# Notebook: a three-helix minibinder against a bacterial DUF4440 domain

The target was a DUF4440 domain-containing protein from Bacteria. The binder was a minibinder of 63 residues.

Target sequence: MRSSLAMAGAAISLNIGPLSFASNALAEPNAEIATATSAWGQGLADPEKVSSLYSDDAVLWGTAAPKIRSGRGAVREYFVGVAKAVPGIKVEFGDQLIRVYGNTAINSGYYTFSWVRDGETKSLPARYSFTYVKDGDRWLIVDHHSSALPSPPK

Starting design: MLSEKAQELKNRIEELEEEHGLNDEAWFFIMEARVEGYEDDEDIYRYALRYLEKILEERRRRQ

Backbone model:
């Protein structure tokens, strides 16, 4: 028996993929909400993908629109408009405050949108609230409010 | 209360929105104008029109 086996054993315990997937299946509710919110950010530029994260009766107050969007169809139309205006829009999350109340959860926090306009990177810091309801094994967004960070006084 | 010129520009934006289905895009470009620091309604609407017209120009090139 030799030390080469000990080297292989140590490497296995830290970064082997199968255990990571099993751990995700057992994630705590707060981690599930963080994961759901991250999926929203990853899907932001894809109206079909991002709108699928909302419930059928979801409500959205979008950062770029004055009117409420009610229902997944209206949510999808909002993100279609965003995708047309700014293909490849991205978001980075700042601080998040996740609260879980049984089958309801709220993530309140900050994010910053970024996009490129005529070769220049633009950004918009904003504040959000995502409300989730658990539907089977999924957390669906039922309410999403996003507003730009207020301008400082001049 | 909008100036006469700002109202003209706003009316033109609304025409493009209805004619071409660009309501959500128009609102995004208005917000982007504010991100760029425009505070005057006339300047904001000029900004938005510029990018709405770019969308329409791109549609023509694809045909």
């Amino acid at each position: 028996m030799r030390s080469s086996l000990a080297m292989a054993g140590a490497a296995i315990s830290l970064n082997i993929g199968p255990l990571s997937f099993a751990s995700n299946a057992l994630a705590e509710p707060n981690a599930e909400i963080a994961t759901a919110t991250s999926a929203w950010g990853q899907g932001l530029a894809d109206p079909e993908k991002v709108s699928s994260l909302y419930s059928d009766d979801a409500v959205l107050w979008g950062t770029a629109a004055p009117k409420i969007r009610s229902g997944r169809g209206a949510v999808r139309e909002y993100f279609v408009g965003v995708a047309k205006a700014v293909p490849g829009i991205k978001v980075e999350f700042g601080d998040q405050l996740i609260r879980v109340y049984g089958n309801t959860a709220i993530n309140s926090g900050y994010y910053t949108f970024s996009w490129v306009r005529d070769g220049e990177t633009k950004s918009l810091p904003a504040r959000y609230s995502f409300t989730y309801v658990k539907d089977g094994d999924r957390w669906l967004i039922v309410d999403h409010h996003s507003s730009a960070l207020p301008s400082p006084p001049k | 209360m909008l100036s006469e010129k700002a109202q003209e520009l706003k009316n033109r934006i609304e025409e493009l929105e209805e004619e071409h289905g660009l309501n959500d895009e128009a609102w995004f470009f208005i917000m982007e104008a504010r991100v760029e620091g425009y505070e005057d309604d006339e300047d904001i609407y000029r900004y938005a029109l510029r990018y709405l017209e770019k969308i329409l120009e791109e549609r023509r090139r694809r045909q």

Everything below, structures and outcomes alike, is computed rather than measured: the effect of each change was inferred from how favorably a structure prediction model judged the interface.

In the starting model, helix 2 of the binder supplied most of the contacts and helix 3 the rest. Trp27, Phe28, Phe29, Met31 and Val35 of the binder covered a largely nonpolar area of the target, including Ala64, Pro66, Ala85, Val86, Trp115 and Leu124. Charged pairs surrounded it: binder Asp24 with target Arg69, Glu32 with Arg117, Glu36 with Lys122, Glu39 with Lys154, and Lys54 with Asp118. Binder Tyr51 hydrogen-bonded to Asp118 as well. One pairing looked awkward, with binder Arg59 close to target Lys84, both positively charged. This design was the first template.

## 1. K54Y

The first variant changed Lys54, on helix 3 of the binder, to tyrosine. In the template this lysine formed a salt bridge with target Asp118.

Predicted binding was much weaker, and the template was kept. The model did not place Tyr54 reliably, so no new contact could be read. The likely reason is charge: tyrosine has no positive group to offer Asp118.

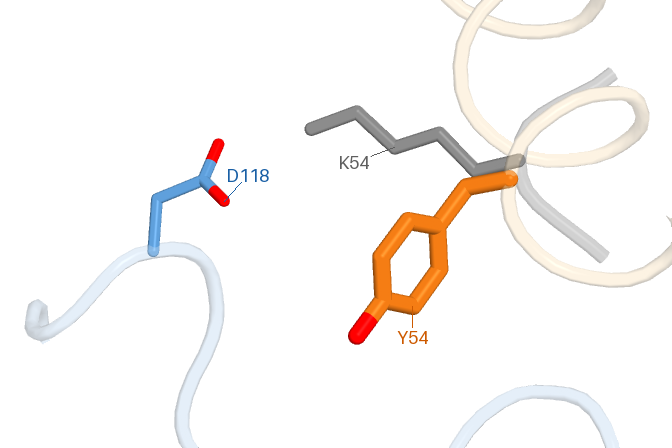
Close-up of K54Y near target Asp118, with the old side chain in gray, the new one in orange and the target residue in blue. The close-ups each come from a single predicted structure, whose polar contacts are dashed; only those that persist from model to model count as bonds in the text.

## 2. M31E and R60K

Two changes were made together. Met31, on helix 2, lay against target Thr63, Ala64 and Leu124. Arg60, on helix 3, had no steady contact with the target, and its change to lysine preserved the positive charge.

The modelled interaction got weaker, and the template stayed as it was. Neither new side chain had a dependable position. A charged glutamate probably suits the nonpolar Ala64 and Leu124 poorly, though the pair of changes was not separated.

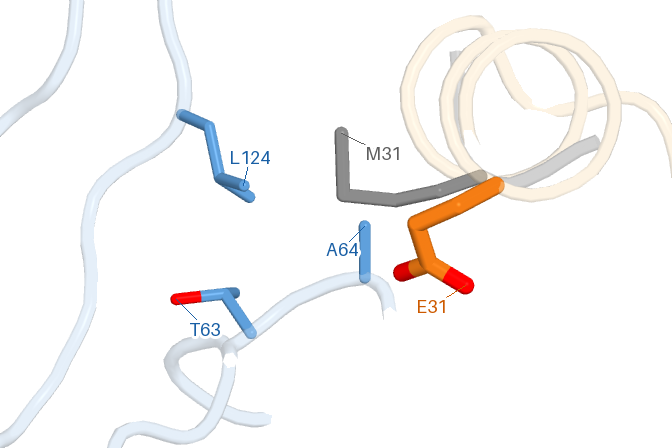
Close-up of M31E, with target Thr63, Ala64 and Leu124.

## 3. M31R and E32D

This variant put arginine at Met31, again facing Thr63, Ala64 and Leu124, and shortened the neighboring Glu32 to aspartate. Glu32 was a busy residue: it hydrogen-bonded to target Trp115, touched Trp115 and Arg117, and formed a salt bridge with Arg117.

Predicted binding was reduced by a large margin, so the template did not change. Neither replacement was modelled with confidence. Aspartate keeps the negative charge but is shorter, and arginine brings charge to a mostly nonpolar spot; either could have contributed, and the variant cannot say which did.

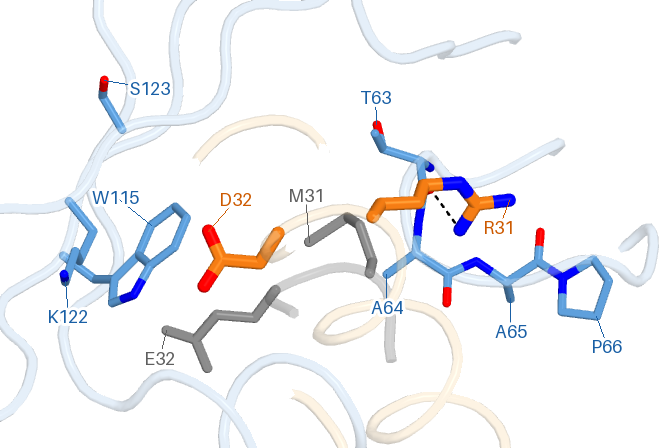
Close-up of M31R and E32D, with target residues including Thr63, Ala64, Trp115 and Lys122.

## 4. E36Y

Here Glu36, further along helix 2, became tyrosine. The glutamate touched target Lys122 and formed a salt bridge with it.

The result was a weaker predicted interaction, and the template was retained. Tyr36 still rested against Lys122, but the salt bridge was gone. Contact alone apparently did not make up for the lost negative charge.

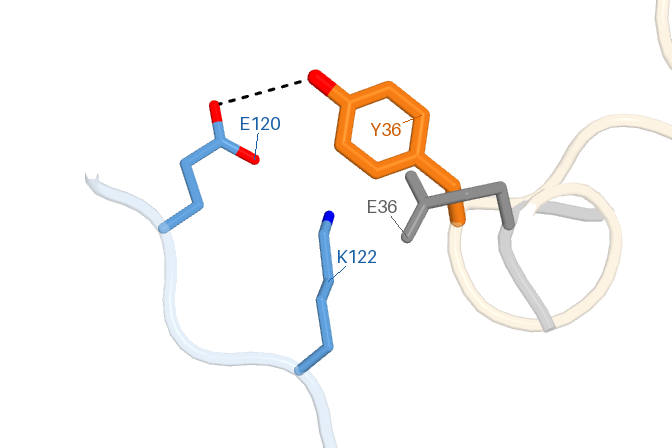
Close-up of E36Y, with target Glu120 and Lys122.

## 5. E32L

This time Glu32 was changed by itself, to leucine. At stake were its hydrogen bond to target Trp115 and its salt bridge with Arg117.

Predicted binding fell sharply, and the template remained in place. Leu32 had no trustworthy placement. Leucine is similar in size to glutamate but has neither charge nor polar group, so it could not replace either interaction. With no second change present, the loss belongs to this position.

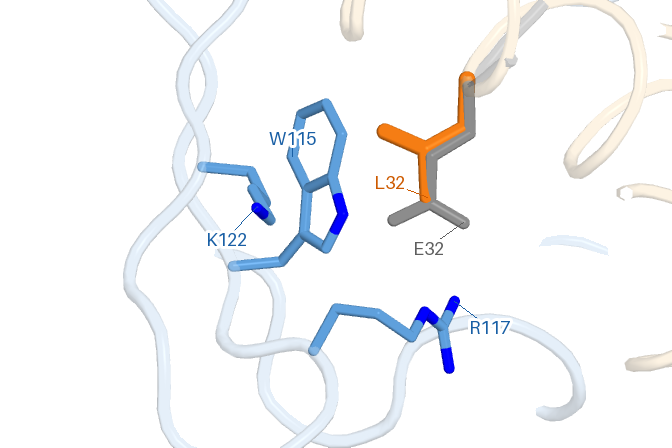
Close-up of E32L laid onto the earlier design's pose, with target Trp115, Arg117 and Lys122.

## 6. F29W and K54R

Phe29, on helix 2, lay against target Ala85 and was changed to tryptophan. Lys54, the helix 3 partner of target Asp118, was changed to arginine, which is also positively charged.

The modelled interaction was far weaker, and the template was not replaced. Neither new side chain settled into a reliable position. Tryptophan may be too bulky beside Ala85, but the arginine came with it, so the cause stays open.

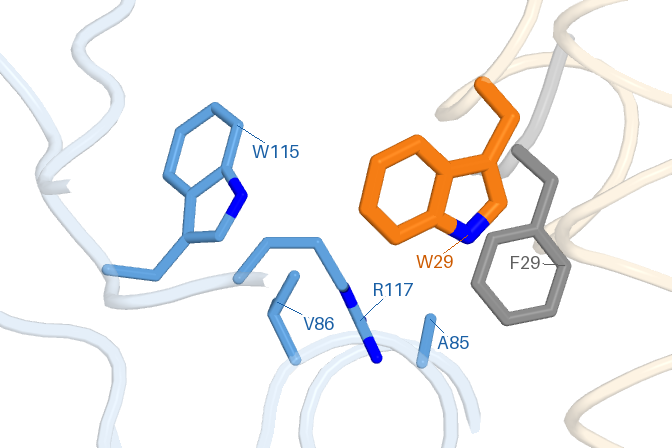
Close-up of F29W, with target Ala85, Val86, Trp115 and Arg117.

## 7. E25P and I55L

Glu25, near the start of helix 2, touched target Lys84 and became proline. Ile55, on helix 3, made only slight contact with the same lysine and became leucine.

Predicted binding improved, and this variant became the new template. Pro25 made light contact with Gly81, Lys84 and Ala85, while Leu55 now lay firmly against Lys84. Phe29, itself unchanged, gained contact with Arg117. The differently shaped leucine may reach Lys84 better, but the gain belongs to the pair.

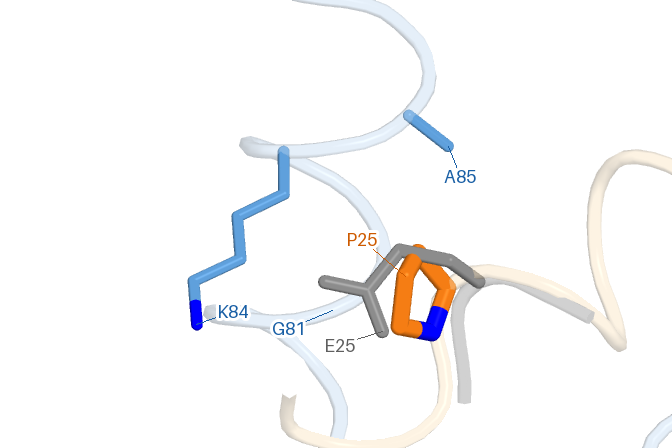
Close-up of E25P, with target Gly81, Lys84 and Ala85.

## 8. E32Y and Y51W

Built on the new template, this variant changed Glu32, with its bonds to target Trp115 and Arg117, to tyrosine. It also changed Tyr51, on helix 3, to tryptophan. Tyr51 touched Arg117 and Asp118 and hydrogen-bonded to Asp118.

Predicted binding was much weaker, so the E25P and I55L design remained the template. Neither aromatic replacement was placed with confidence. Tyrosine lacks the negative charge that glutamate offered Arg117, which probably mattered; the share due to Y51W is unknown.

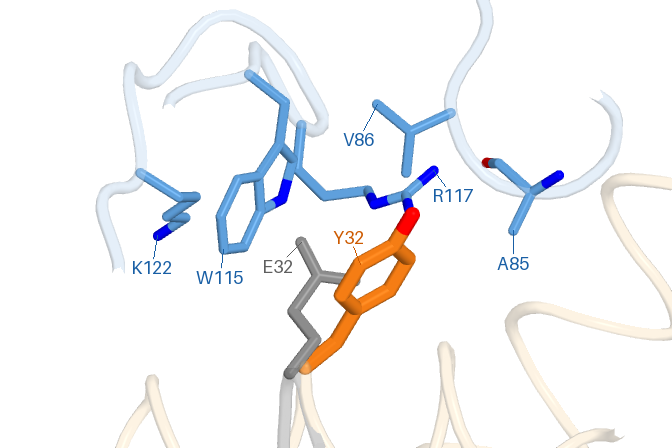
Close-up of E32Y laid onto the earlier design's pose, with target residues including Trp115, Arg117 and Lys122.

## 9. E32D and V35R

Glu32 was shortened to aspartate once more, now alongside Val35 to arginine. Val35, one turn further along helix 2, lay against target Leu124.

The interaction was predicted to be far weaker, and the template carried on unchanged. The model gave no dependable position for either residue. Arginine is a poor match for nonpolar Leu124, and aspartate has less reach than glutamate, but the two effects could not be told apart.

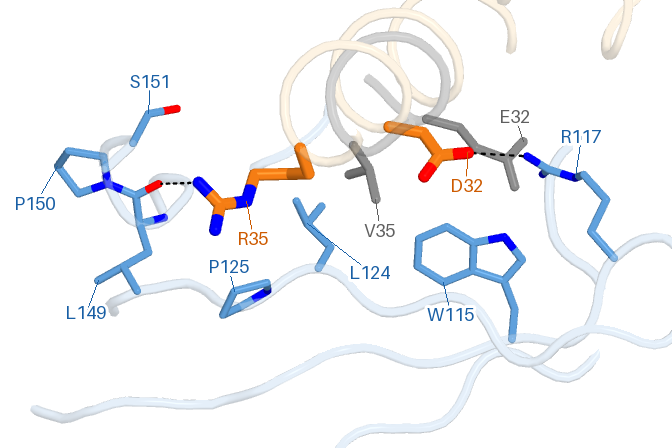
Close-up of E32D and V35R, with target residues including Trp115, Arg117 and Leu124.

## 10. D24T

Asp24, near the start of helix 2, formed a salt bridge with target Arg69. The single change here was to threonine, which is uncharged.

Predicted binding was stronger, and D24T joined the template. Thr24 hydrogen-bonded to Arg69 and also lay against Tyr78, Gly81 and Val82. Nearby, Pro25 gained firmer contact with Gly81, and Met31 with Thr63. Threonine has both a hydroxyl and a methyl group, so it can plausibly serve the arginine and the less polar surface together.

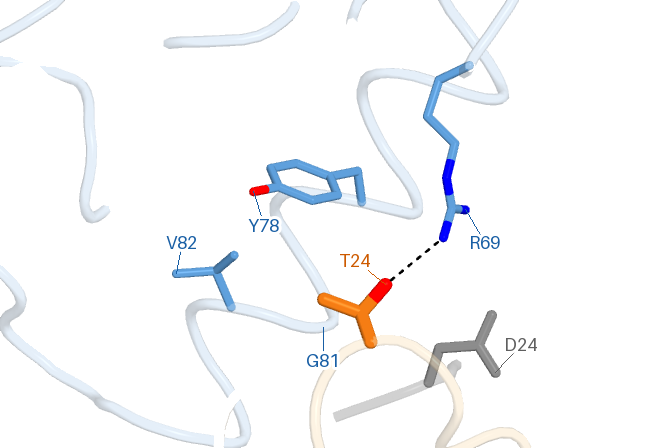
Close-up of D24T, with target Arg69, Tyr78, Gly81 and Val82.

## 11. F29Y and E32L

Phe29, which by now touched target Ala85 and Arg117, was changed to tyrosine. Glu32, still bonded to Trp115 and Arg117, was changed to leucine.

The modelled interaction weakened greatly, and the template was left alone. Neither side chain was reliably positioned. E32L had already caused a large loss by itself on the starting design, so it probably accounts for much of this one; F29Y cannot be judged from the combination.

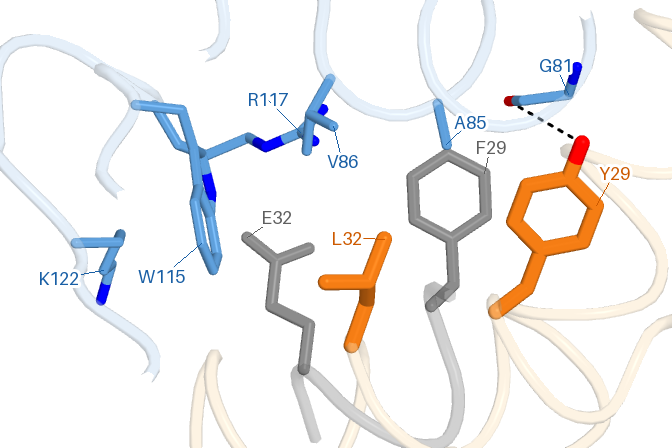
Close-up of F29Y and E32L, with target residues including Ala85, Trp115 and Arg117.

## 12. E32L and L55F

Leucine at position 32 was tried again, this time with Leu55 changed to phenylalanine. Glu32 held its usual bonds to target Trp115 and Arg117, and Leu55 lay against Lys84.

Again predicted binding was strongly reduced, and the template held. No confident arrangement emerged for Leu32 or Phe55. The missing negative charge opposite Arg117 is the likeliest common thread, leaving the effect of L55F unresolved.

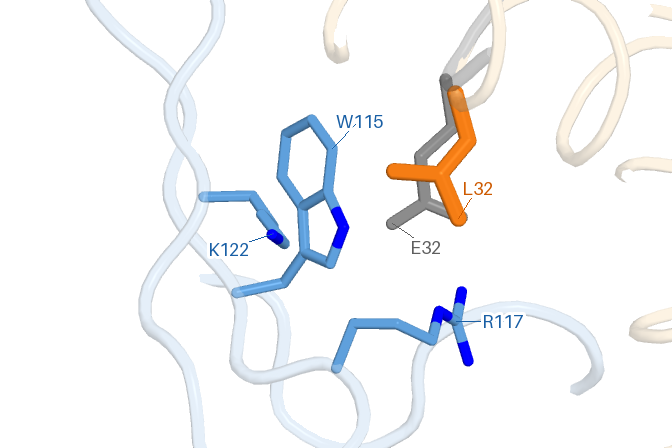
Close-up of E32L laid onto the earlier design's pose, with target Trp115, Arg117 and Lys122.

## 13. W27Y and F28M

Two neighboring aromatic residues on helix 2 were changed. Trp27 lay against target Ala65 and Pro66 and became tyrosine. Phe28 reached Ala64, Ala85, Val86, Ile89 and Trp115 and became methionine.

Predicted binding was much lower, and the template stayed. Tyr27 touched Ala64 and Pro66, while Met28 kept Ala64, Ala85 and Val86 but lost Ile89 and Trp115. Val35 made contact with Leu124. The smaller tyrosine and the non-aromatic methionine probably filled this nonpolar area less well, though the changes were not tested apart.

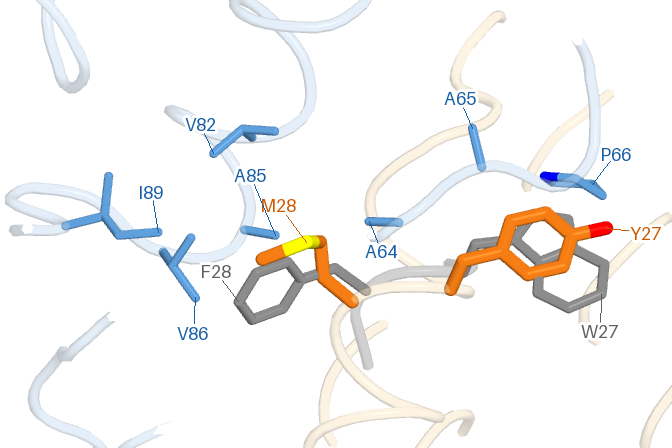
Close-up of W27Y and F28M, with target residues including Ala64, Pro66, Val86 and Ile89.

## 14. E32P and E36P

Both acidic residues on helix 2 were changed to proline. Glu32 bonded to target Trp115 and Arg117. Glu36 formed a salt bridge with Lys122, although it also sat near the like-charged Glu120.

A large drop in predicted binding followed, and the template was unaltered. Neither proline had a reliable placement. Proline carries no charge and tends to disturb a helix away from its start, so both the bonds and the helix may have suffered.

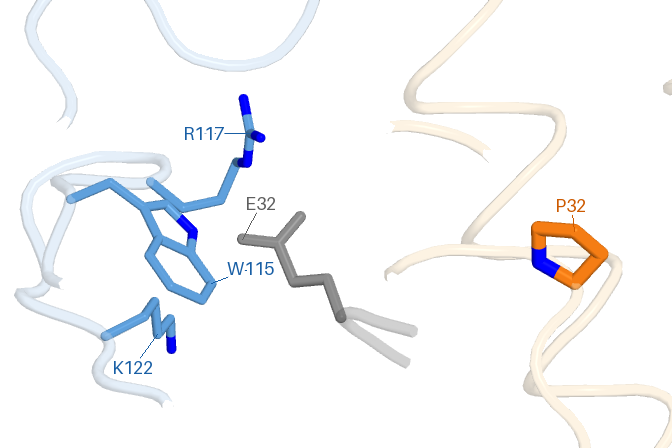
Close-up of E32P laid onto the earlier design's pose, with target Trp115, Arg117 and Lys122.

## 15. R59P

Arg59, on helix 3, was the residue facing target Lys84 with the same charge. It was changed to proline.

Predicted binding was reduced, and the template was kept. Pro59 had no steady contact with the target. Elsewhere, Val35 made contact with Leu124, while Thr24 lost Val82. Removing the like charge was evidently not enough; proline's strain on the helix is a possible reason, but the contacts do not settle it.

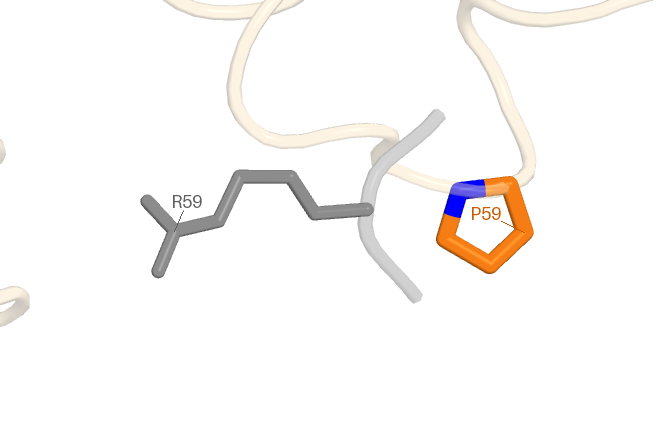
Close-up of R59P, with the old binder laid onto the new pose and no target residue close enough to be drawn.

## 16. L56I and R59E

Arg59 was changed again, now to glutamate, reversing its charge opposite target Lys84. Leu56, also on helix 3 and without steady target contact, became isoleucine.

The modelled interaction got stronger, and this variant became the template. Glu59 touched Lys84 and formed a salt bridge with it, while Ile56 still had no steady contact. Opposite charges in place of like ones offer a natural explanation, though L56I was present too and may have played a part.

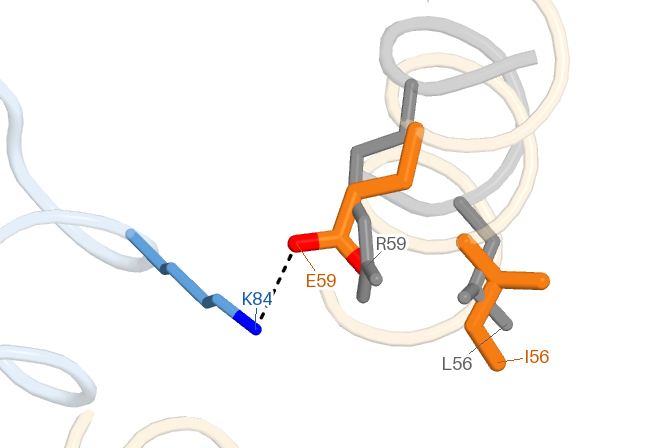
Close-up of L56I and R59E, with target Lys84.

## The final design

The last template was the overall best. It carried D24T, E25P, I55L, L56I and R59E, and its predicted binding was much stronger than that of the starting design. Its interface was modelled with confidence.

Final design: MLSEKAQELKNRIEELEEEHGLNTPAWFFIMEARVEGYEDDEDIYRYALRYLEKLIEEERRRQ

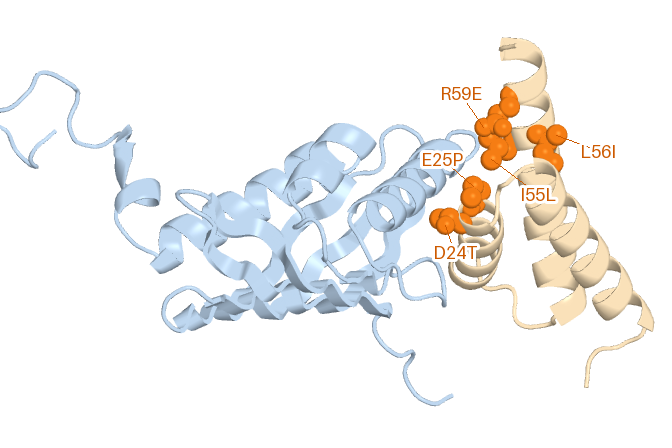
The whole final complex, with the target in pale blue, the binder in pale orange and the side chains that differ from the start as orange spheres.

## What this target wants from a binder

The predictions favor a glutamate at binder position 32, facing target Trp115 and Arg117. Leucine alone there caused a large loss, and every other replacement came in a losing combination. They also favor glutamate at 36 for Lys122 and lysine at 54 for Asp118; tyrosine weakened both when tried alone. Arginine at 54 was never isolated.

Between these charges, the target's nonpolar surface appears to suit large aromatic side chains at 27 and 28, phenylalanine at 29, and nonpolar side chains at 31 and 35. The evidence is softer here, because every change at these positions came with another.

At the edge, threonine at 24 was favored on its own, pairing a hydrogen bond to Arg69 with contact to its surroundings. Near Lys84, the predictions favor leucine at 55 and glutamate at 59, with the doubt that each arrived with a partner.

The things to avoid are uncharged replacements for the key charged residues, charged side chains against Ala64 and Leu124, and proline within the helices. Proline was accepted only at 25, near a helix start and together with I55L.